# Mutations in an antibody Fv against a bacterial DUF433 protein

The antibody Fv covers two helical stretches of a bacterial DUF433 domain-containing protein and the loop between them, a surface that mixes acidic and nonpolar side chains. All structures and binding outcomes described here are computed predictions, not measurements.

Target: MESLLQRITIDPDICHGKPTIRGLRYPVENMLELLASGMTIDELIVDYPDLEKEDFLACLEYAAKLTQIKSIYKFAS

Starting design: VH: EVQLVESGGGLIQPGGSLRLSCAASGLTISKYNMSWVRQAPGKGLEWVSVLWGSGNTYYAGSVKGRFTISRDNSKNTLYLQMNSLRAEDTAVYYCARTKGASQLIVWGQGTTVTVSS VL: DIQMTQSPSSLSASVGDRVTITCRASQSVSMFFNWYQQKPGKAPKLLIYAADSLQSGVPSRFSGSGSGTDFTLTISSLQPEDFATYYCQQYSSSGTLTFGPGTKVDIK

A model of the two together, with the target as the first chain:
Amino acid sequence: MESLLQRITIDPDICHGKPTIRGLRYPVENMLELLASGMTIDELIVDYPDLEKEDFLACLEYAAKLTQIKSIYKFAS
Amino acid sequence: EVQLVESGGGLIQPGGSLRLSCAASGLTISKYNMSWVRQAPGKGLEWVSVLWGSGNTYYAGSVKGRFTISRDNSKNTLYLQMNSLRAEDTAVYYCARTKGASQLIVWGQGTTVTVSS
Amino acid sequence: DIQMTQSPSSLSASVGDRVTITCRASQSVSMFFNWYQQKPGKAPKLLIYAADSLQSGVPSRFSGSGSGTDFTLTISSLQPEDFATYYCQQYSSSGTLTFGPGTKVDIK
Repeated sequence: MESLLQRITIDPDICHGKPTIRGLRYPVENMLELLASGMTIDELIVDYPDLEKEDFLACLEYAAKLTQIKSIYKFAS
Repeated sequence: EVQLVESGGGLIQPGGSLRLSCAASGLTISKYNMSWVRQAPGKGLEWVSVLWGSGNTYYAGSVKGRFTISRDNSKNTLYLQMNSLRAEDTAVYYCARTKGASQLIVWGQGTTVTVSS
Repeated sequence: DIQMTQSPSSLSASVGDRVTITCRASQSVSMFFNWYQQKPGKAPKLLIYAADSLQSGVPSRFSGSGSGTDFTLTISSLQPEDFATYYCQQYSSSGTLTFGPGTKVDIK
């Protein structure tokens, strides 16, 4: 079973190299901010019909990985 | 082809109430986030309120507790109930379709509210 | 909470001029930063979203840039139809929106 992280792309020619969804001009940070504002994935798919539920879950998995790296570093002493 | 038409504006005394309507055609209001934005005469734009497709509502601090955003899905119409009106509420009121949280991509032509004694 | 300023408040320019309008937020703001154009007697029109992305149907002479507290709208070669008032707008994660006070662009 493939990780949803495979949906996250980093291309210097797309959105200045920020993480994006499947090579589309959707920065992960923008999608995370929409979720954090309280929009549901069902609402977001209506406004962004070229995205799907797994894309938003991929953004969340990406963010969760980033917090684990920070936590490990801070407690290494 | 998408149209938003505001109505219900008029002259009202301070302390009074008005309900604005925004009738939509070419889109189903309940599917989208919808906002009210106002503009006082000779002044800039001021966001007032948003109603999300989910039913969540948010208000600018200047109107919170006095204004209520709502919709009637059977009439495909957005409403703004304005209570305890003040002179500073005098403005043209626009309704707008909001893409995502912030992008006001479709606007009506506005309805004028004047609060004056 | 977040105060927005725009500079200049008004300007006069000739057709063909490069025009730069700046917007500053009192605190670092969301990347959902937008620019609108409003002509007299008309409703506003979205030009730029996400700080630097052009809305569909907007001419390529319009561009946006910036991050954090400082954002810029540039018109590379002013055209007669560009005489309008321009507003920046930010989105707060608390669910609120704030517009800047506007910049009026007049023909010289």

Numbering is sequential along each chain. Binder residues are labelled VH or VL, and unlabelled residues belong to the target. Each variant is compared with the parent sequence, the best design up to that point.

## VH Gly53Leu and Lys99Tyr

With VH Gly53Leu and Lys99Tyr, predicted affinity falls. In the parent, VH Gly53 in CDR-H2 grazes Glu43, and VH Lys99 in CDR-H3 lies against Asp47 and Tyr48. The variant has no reliable pose, perhaps because it adds bulk and removes a positive charge beside an acid.

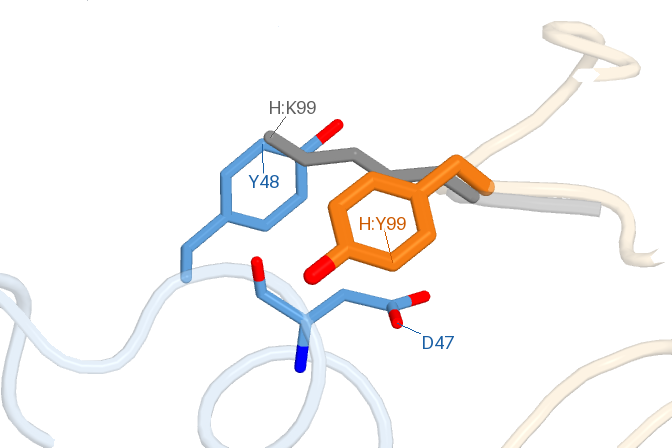
VH Lys99Tyr near Asp47 and Tyr48, overlaid on the parent pose, with the old side chain gray, the new one orange and target residues blue. In every panel, a dashed line is a polar contact in that particular model; the discussion ignores those that don't recur across predictions.

## VH Tyr32Met and Trp52Ala

VH Tyr32Met with Trp52Ala is expected to be a weaker binder. VH Tyr32 in CDR-H1 rests on Val46, while VH Trp52 in CDR-H2 covers Ser37, Gly38 and Met39. Losing both rings probably sacrifices packing, and the resulting pose is uncertain.

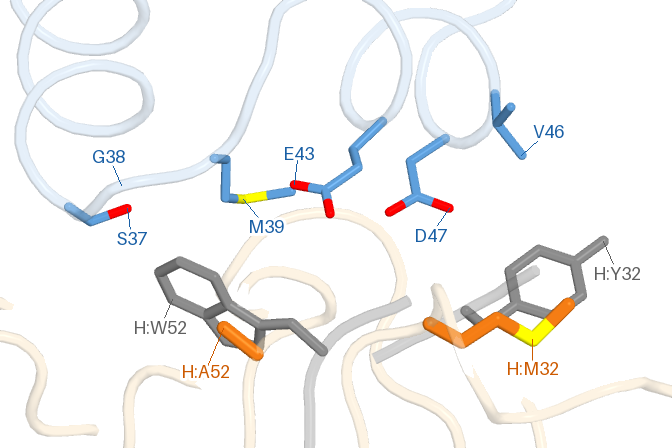
VH Trp52Ala and Tyr32Met near Ser37, Gly38, Met39, Glu43 and Val46.

## VH Trp52Ile, Gly53Asn, Ala101Asp and VL Tyr91Leu

This combination is inferior by the score and docks unreliably. It removes the VH Trp52 ring and the hydrogen bond from VL Tyr91 in CDR-L3 to Ser37. It also puts a charge at VH 101 in CDR-H3, beside nonpolar Leu34 and Met39, which may be unfavorable.

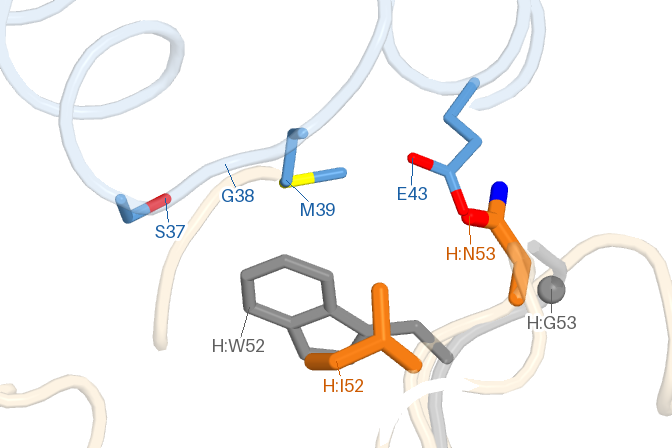
VH Trp52Ile and Gly53Asn near Ser37, Gly38, Met39 and Glu43, overlaid on the parent pose.

## VH Trp52Tyr, Asn56Leu and VL Phe32His, Ser93Thr

These mutations are expected to enhance affinity, and all four are carried forward. VH Tyr52 keeps the tryptophan's packing and adds a hydrogen bond to Ser37. VH Leu56 in CDR-H2 reaches Gly38, where asparagine made no lasting contact.

In CDR-L1, VL His32 still lies against Asn30, Glu33 and Leu34, but also hydrogen-bonds to the Asn30 backbone, which phenylalanine's ring cannot do. VL Thr93 in CDR-L3 meets Glu33, whereas serine only brushed Ser37. Any of the four could contribute to the gain.

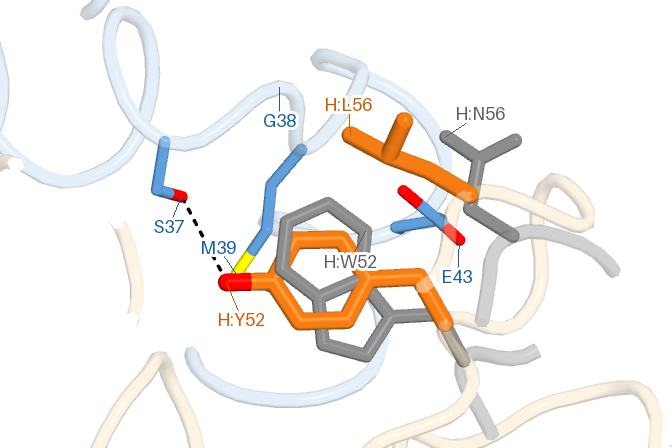
VH Trp52Tyr and Asn56Leu near Ser37, Gly38, Met39 and Glu43.

## VL Ser30Asn

VL Ser30Asn is expected to reduce affinity. The CDR-L1 serine hydrogen-bonds to Glu33, whereas asparagine bonds to Tyr26 and Asp50 in a different pose. The short hydroxyl side chain apparently suits the original site better.

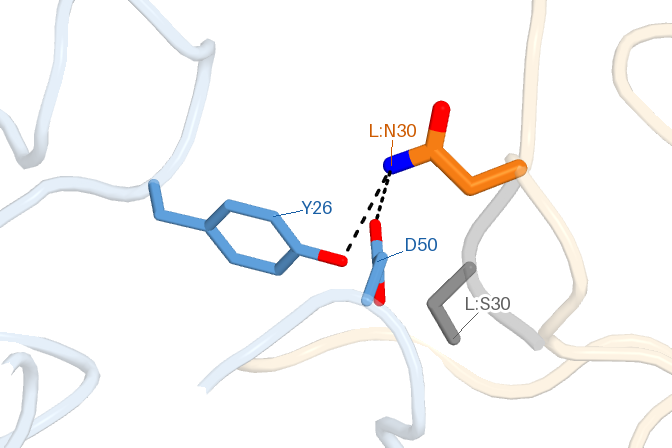
VL Ser30Asn near Tyr26 and Asp50, with the parent overlaid on the new pose.

## VH Tyr52Gln and VL Tyr91Val

Predicted affinity falls sharply with VH Tyr52Gln and VL Tyr91Val, and no dependable pose emerges. Glutamine can form hydrogen bonds but offers no broad ring to cover Ser37 through Met39. VL Tyr91 only skims Glu33 and Ser37 in this parent, though valine may leave a gap.

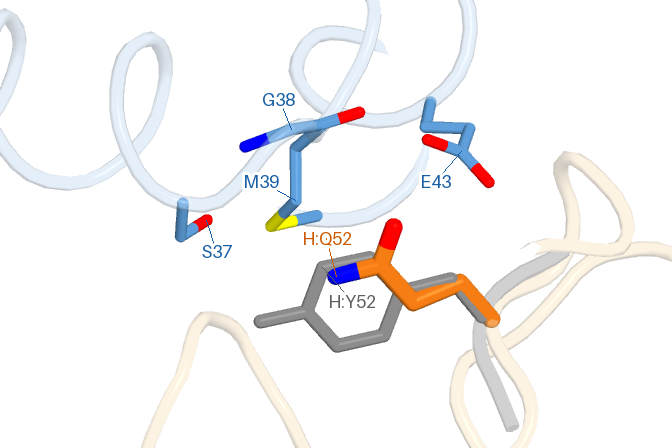
VH Tyr52Gln near Ser37, Gly38, Met39 and Glu43, overlaid on the parent pose.

## VH Tyr52Lys and Thr98Lys

VH Tyr52Lys with Thr98Lys is far inferior by the score. One lysine replaces the ring over the target loop, and the other a CDR-H3 threonine marginally touching Asp47. The pose is unreliable, suggesting that extra positive charge cannot substitute for shape, even near acids.

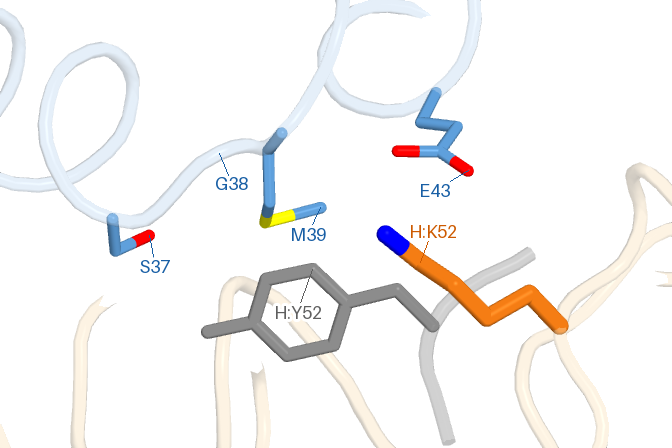
VH Tyr52Lys near Ser37, Gly38, Met39 and Glu43.

## VH Tyr32Phe, Ser54Asp, Tyr58Ser and VL Ser30Gly

This variant is expected to be a much weaker binder, and its placement is uncertain. VH Ser54 in CDR-H2 makes a backbone hydrogen bond to Glu43, which aspartate might repel. Nearby VH Tyr58 bonds to the Ser37 backbone, probably beyond a serine's reach. VL Gly30 has no hydroxyl for Glu33, while VH Phe32 retains the ring that met Val46.

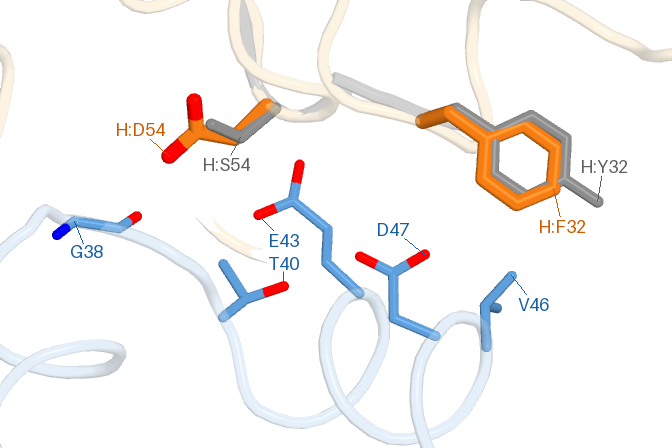
VH Ser54Asp and Tyr32Phe near Thr40, Glu43 and Val46, overlaid on the parent pose.

## VH Lys31Leu, Leu56Ser, Tyr58Phe and Ala101Ser

Together these are expected to reduce affinity greatly, and they leave no trustworthy pose. VH Phe58 lacks the hydroxyl for the Ser37 backbone, and VH Ser56 offers less surface to Gly38. VH Lys31 in CDR-H1 only grazed Val46, and VH Ser101 adds polarity near Leu34 and Met39. The individual effects cannot be separated.

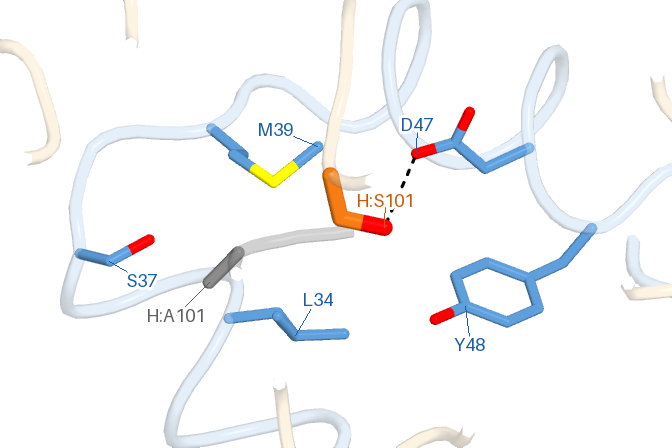
VH Ala101Ser near Leu34, Ser37, Met39, Asp47 and Tyr48.

## VH Tyr52Ser

VH Tyr52Ser lowers predicted affinity, and the complex is no longer modelled with confidence. Serine keeps a hydroxyl but loses the ring that carries it to Ser37 and covers Gly38 and Met39. This single mutation suggests that a hydroxyl alone is insufficient.

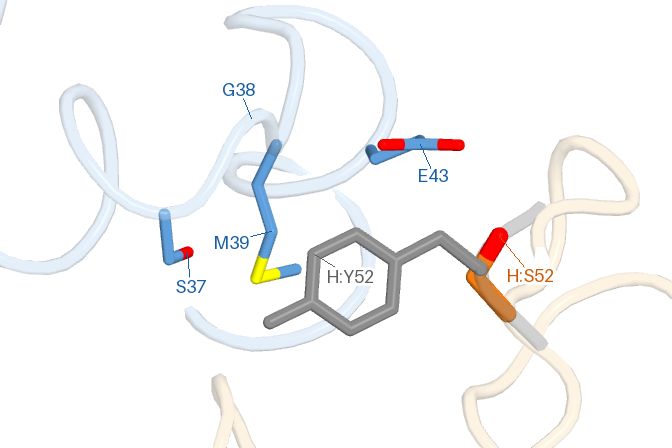
VH Tyr52Ser near Ser37, Gly38, Met39 and Glu43.

## VH Gly53Arg, Gly100Ser and VL Ser30Arg, Tyr91Glu

Predicted affinity drops steeply for this set, with no credible pose. The two glycines approach acids closely, VH Gly53 at Glu43 and VH Gly100 in CDR-H3 through a backbone hydrogen bond to Asp47, so side chains may crowd them. VL Arg30 replaces the small hydrogen-bond partner of Glu33, and VL Glu91 could repel that same acid.

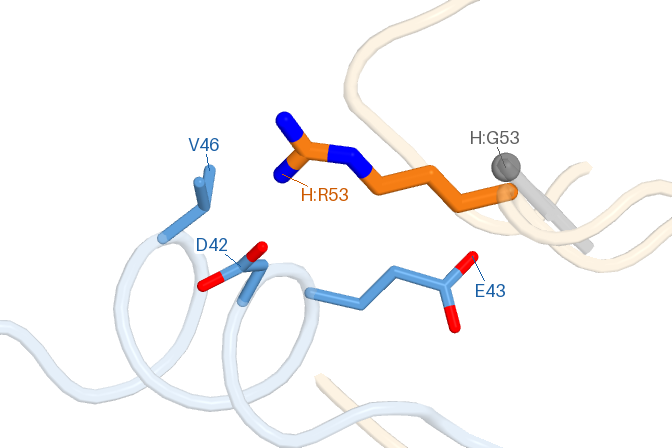
VH Gly53Arg near Asp42, Glu43 and Val46, overlaid on the parent pose.

## VH Tyr32Trp and Thr98Val

VH Tyr32Trp with Thr98Val is inferior by the score. The parent residues touch Val46 and, lightly, Asp47, but neither replacement keeps a steady contact. The pose shifts, breaking the VH Arg97 salt bridge and VH Lys99 packing at Asp47, along with the VL Ser30 bond to Glu33. Tryptophan may be too large here, although its effect is not isolated.

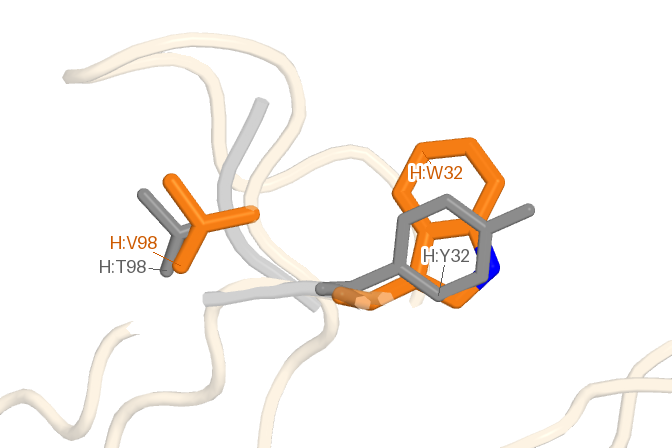
VH Tyr32Trp and Thr98Val, with the parent overlaid on the new pose and no target residue close enough to draw.

## VL Tyr91Phe

With VL Tyr91Phe, predicted affinity rises substantially, and the variant becomes the parent sequence. Tyrosine only skimmed Glu33 and Ser37, whereas phenylalanine sits against Ser37, and VL Thr93 gains contact with Ala36. The hydroxyl, no longer bonded to the target in the parent, may have kept the ring from settling.

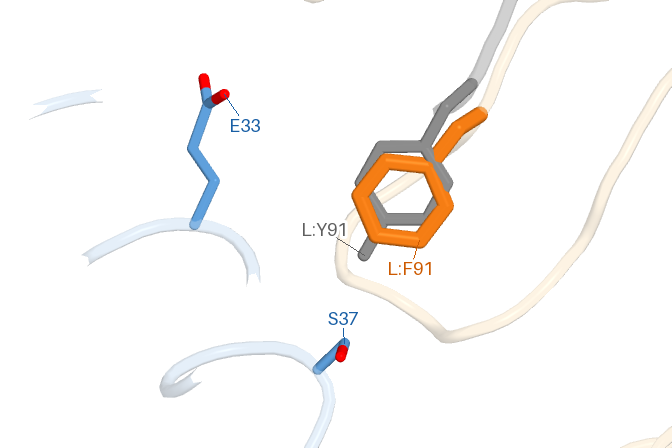
VL Tyr91Phe near Glu33 and Ser37.

## VH Tyr52His, Tyr58Ser, Gly100Lys and Ala101Val

This variant is far inferior by the score and cannot be placed reliably. Both tyrosines that hydrogen-bond to Ser37 become shorter residues. The larger side chains at VH 100 and 101 may also crowd CDR-H3 against Asp47, Leu34 and Met39.

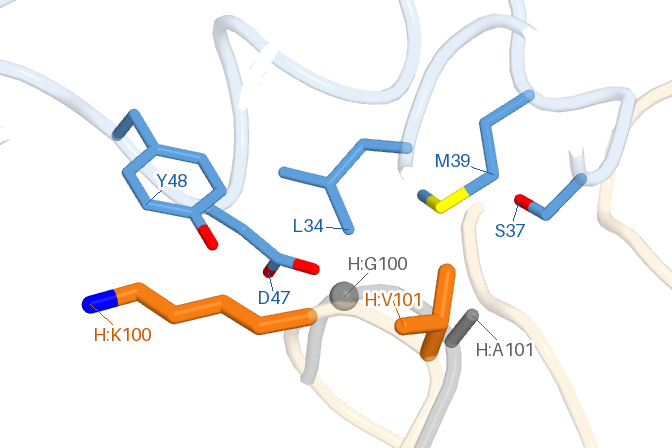
VH Gly100Lys and Ala101Val near Leu34, Ser37, Met39, Asp47 and Tyr48.

## VH Asn33Leu and Thr98Val

VH Asn33Leu with Thr98Val is expected to be a stronger binder, and both mutations are kept. In CDR-H1, leucine packs against Met39 and Glu43, which asparagine scarcely reached, while VH Val98 remains marginal at Asp47. VH Tyr52 gains contact with Glu43 and VL Phe91 with Leu34, although VH Ser54 loses a hydrogen bond to Glu43. Closer nonpolar packing is a plausible cause, but neither mutation is tested alone.

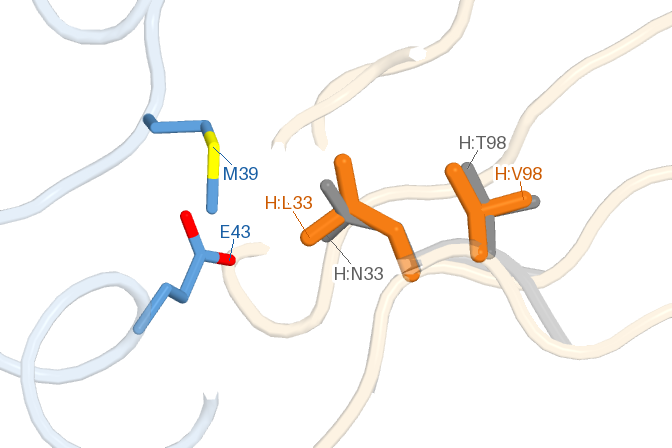
VH Asn33Leu and Thr98Val, shown with Met39 and Glu43.

## VH Lys31Glu, Tyr52Leu, Leu56Asn and VL His32Phe

These mutations are expected to reduce affinity markedly, and the pose becomes uncertain. VH Leu52 and VL Phe32 lack the groups that hydrogen-bond to Ser37 and the Asn30 backbone. VH Asn56 restores a residue that previously missed Gly38, and VH Glu31, near Val46, brings negative charge toward an acidic helix.

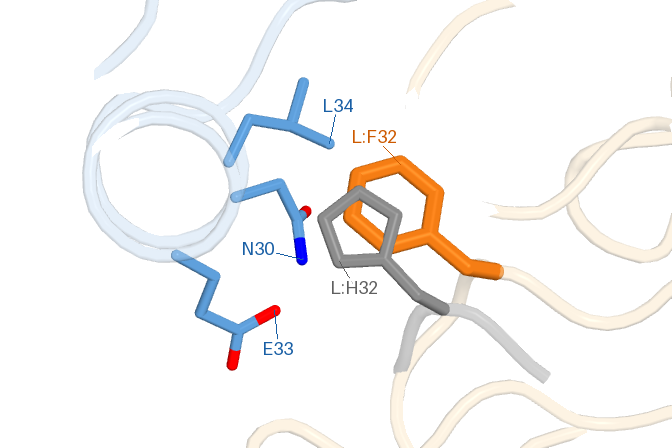
VL His32Phe near Asn30, Glu33 and Leu34.

## The resulting design and the target's preferences

The best design carries VH Asn33Leu, Trp52Tyr, Asn56Leu and Thr98Val with VL Phe32His, Tyr91Phe and Ser93Thr. It is far superior to the starting design by the score, and its interface is predicted with confidence.

Final design: VH: EVQLVESGGGLIQPGGSLRLSCAASGLTISKYLMSWVRQAPGKGLEWVSVLYGSGLTYYAGSVKGRFTISRDNSKNTLYLQMNSLRAEDTAVYYCARVKGASQLIVWGQGTTVTVSS VL: DIQMTQSPSSLSASVGDRVTITCRASQSVSMHFNWYQQKPGKAPKLLIYAADSLQSGVPSRFSGSGSGTDFTLTISSLQPEDFATYYCQQFSTSGTLTFGPGTKVDIK

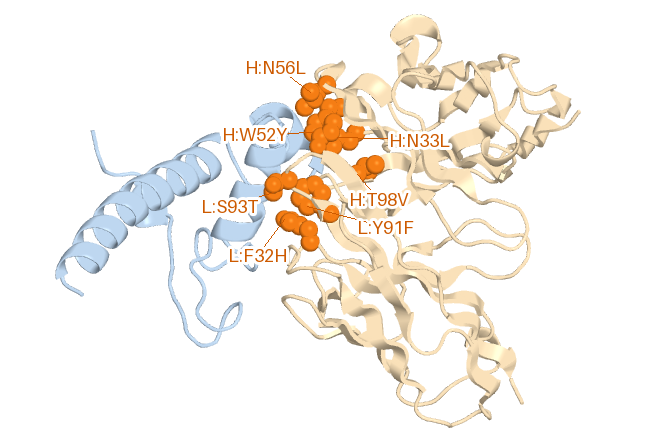
The final complex, with the target pale blue, the binder pale orange and side chains that differ from the start as orange spheres.

The predictions favor close, largely nonpolar packing from Leu34 to Met39, supplied by tyrosine at VH 52, leucines at VH 33 and 56, alanine at VH 101 and phenylalanine at VL 91. VH Tyr32 covers Val46, and VL Thr93 meets Glu33 and Ala36.

Around this core they favor well-placed polar partners: VH Tyr52 and Tyr58 for Ser37, VL His32 for the Asn30 backbone, VL Ser30 for Glu33, and VH Arg97 and Lys99 for Asp47. VH Gly53, Ser54 and Gly100 stay small and make backbone hydrogen bonds to Glu43 or Asp47.

The clearest changes to avoid, each tested alone, are serine at VH 52, asparagine at VL 30 and tyrosine in place of phenylalanine at VL 91. Enlarging the interface glycines or VH Tyr32, removing the VH Tyr58 hydroxyl and adding acidic residues also appear disfavored, but that evidence comes only from combined mutations.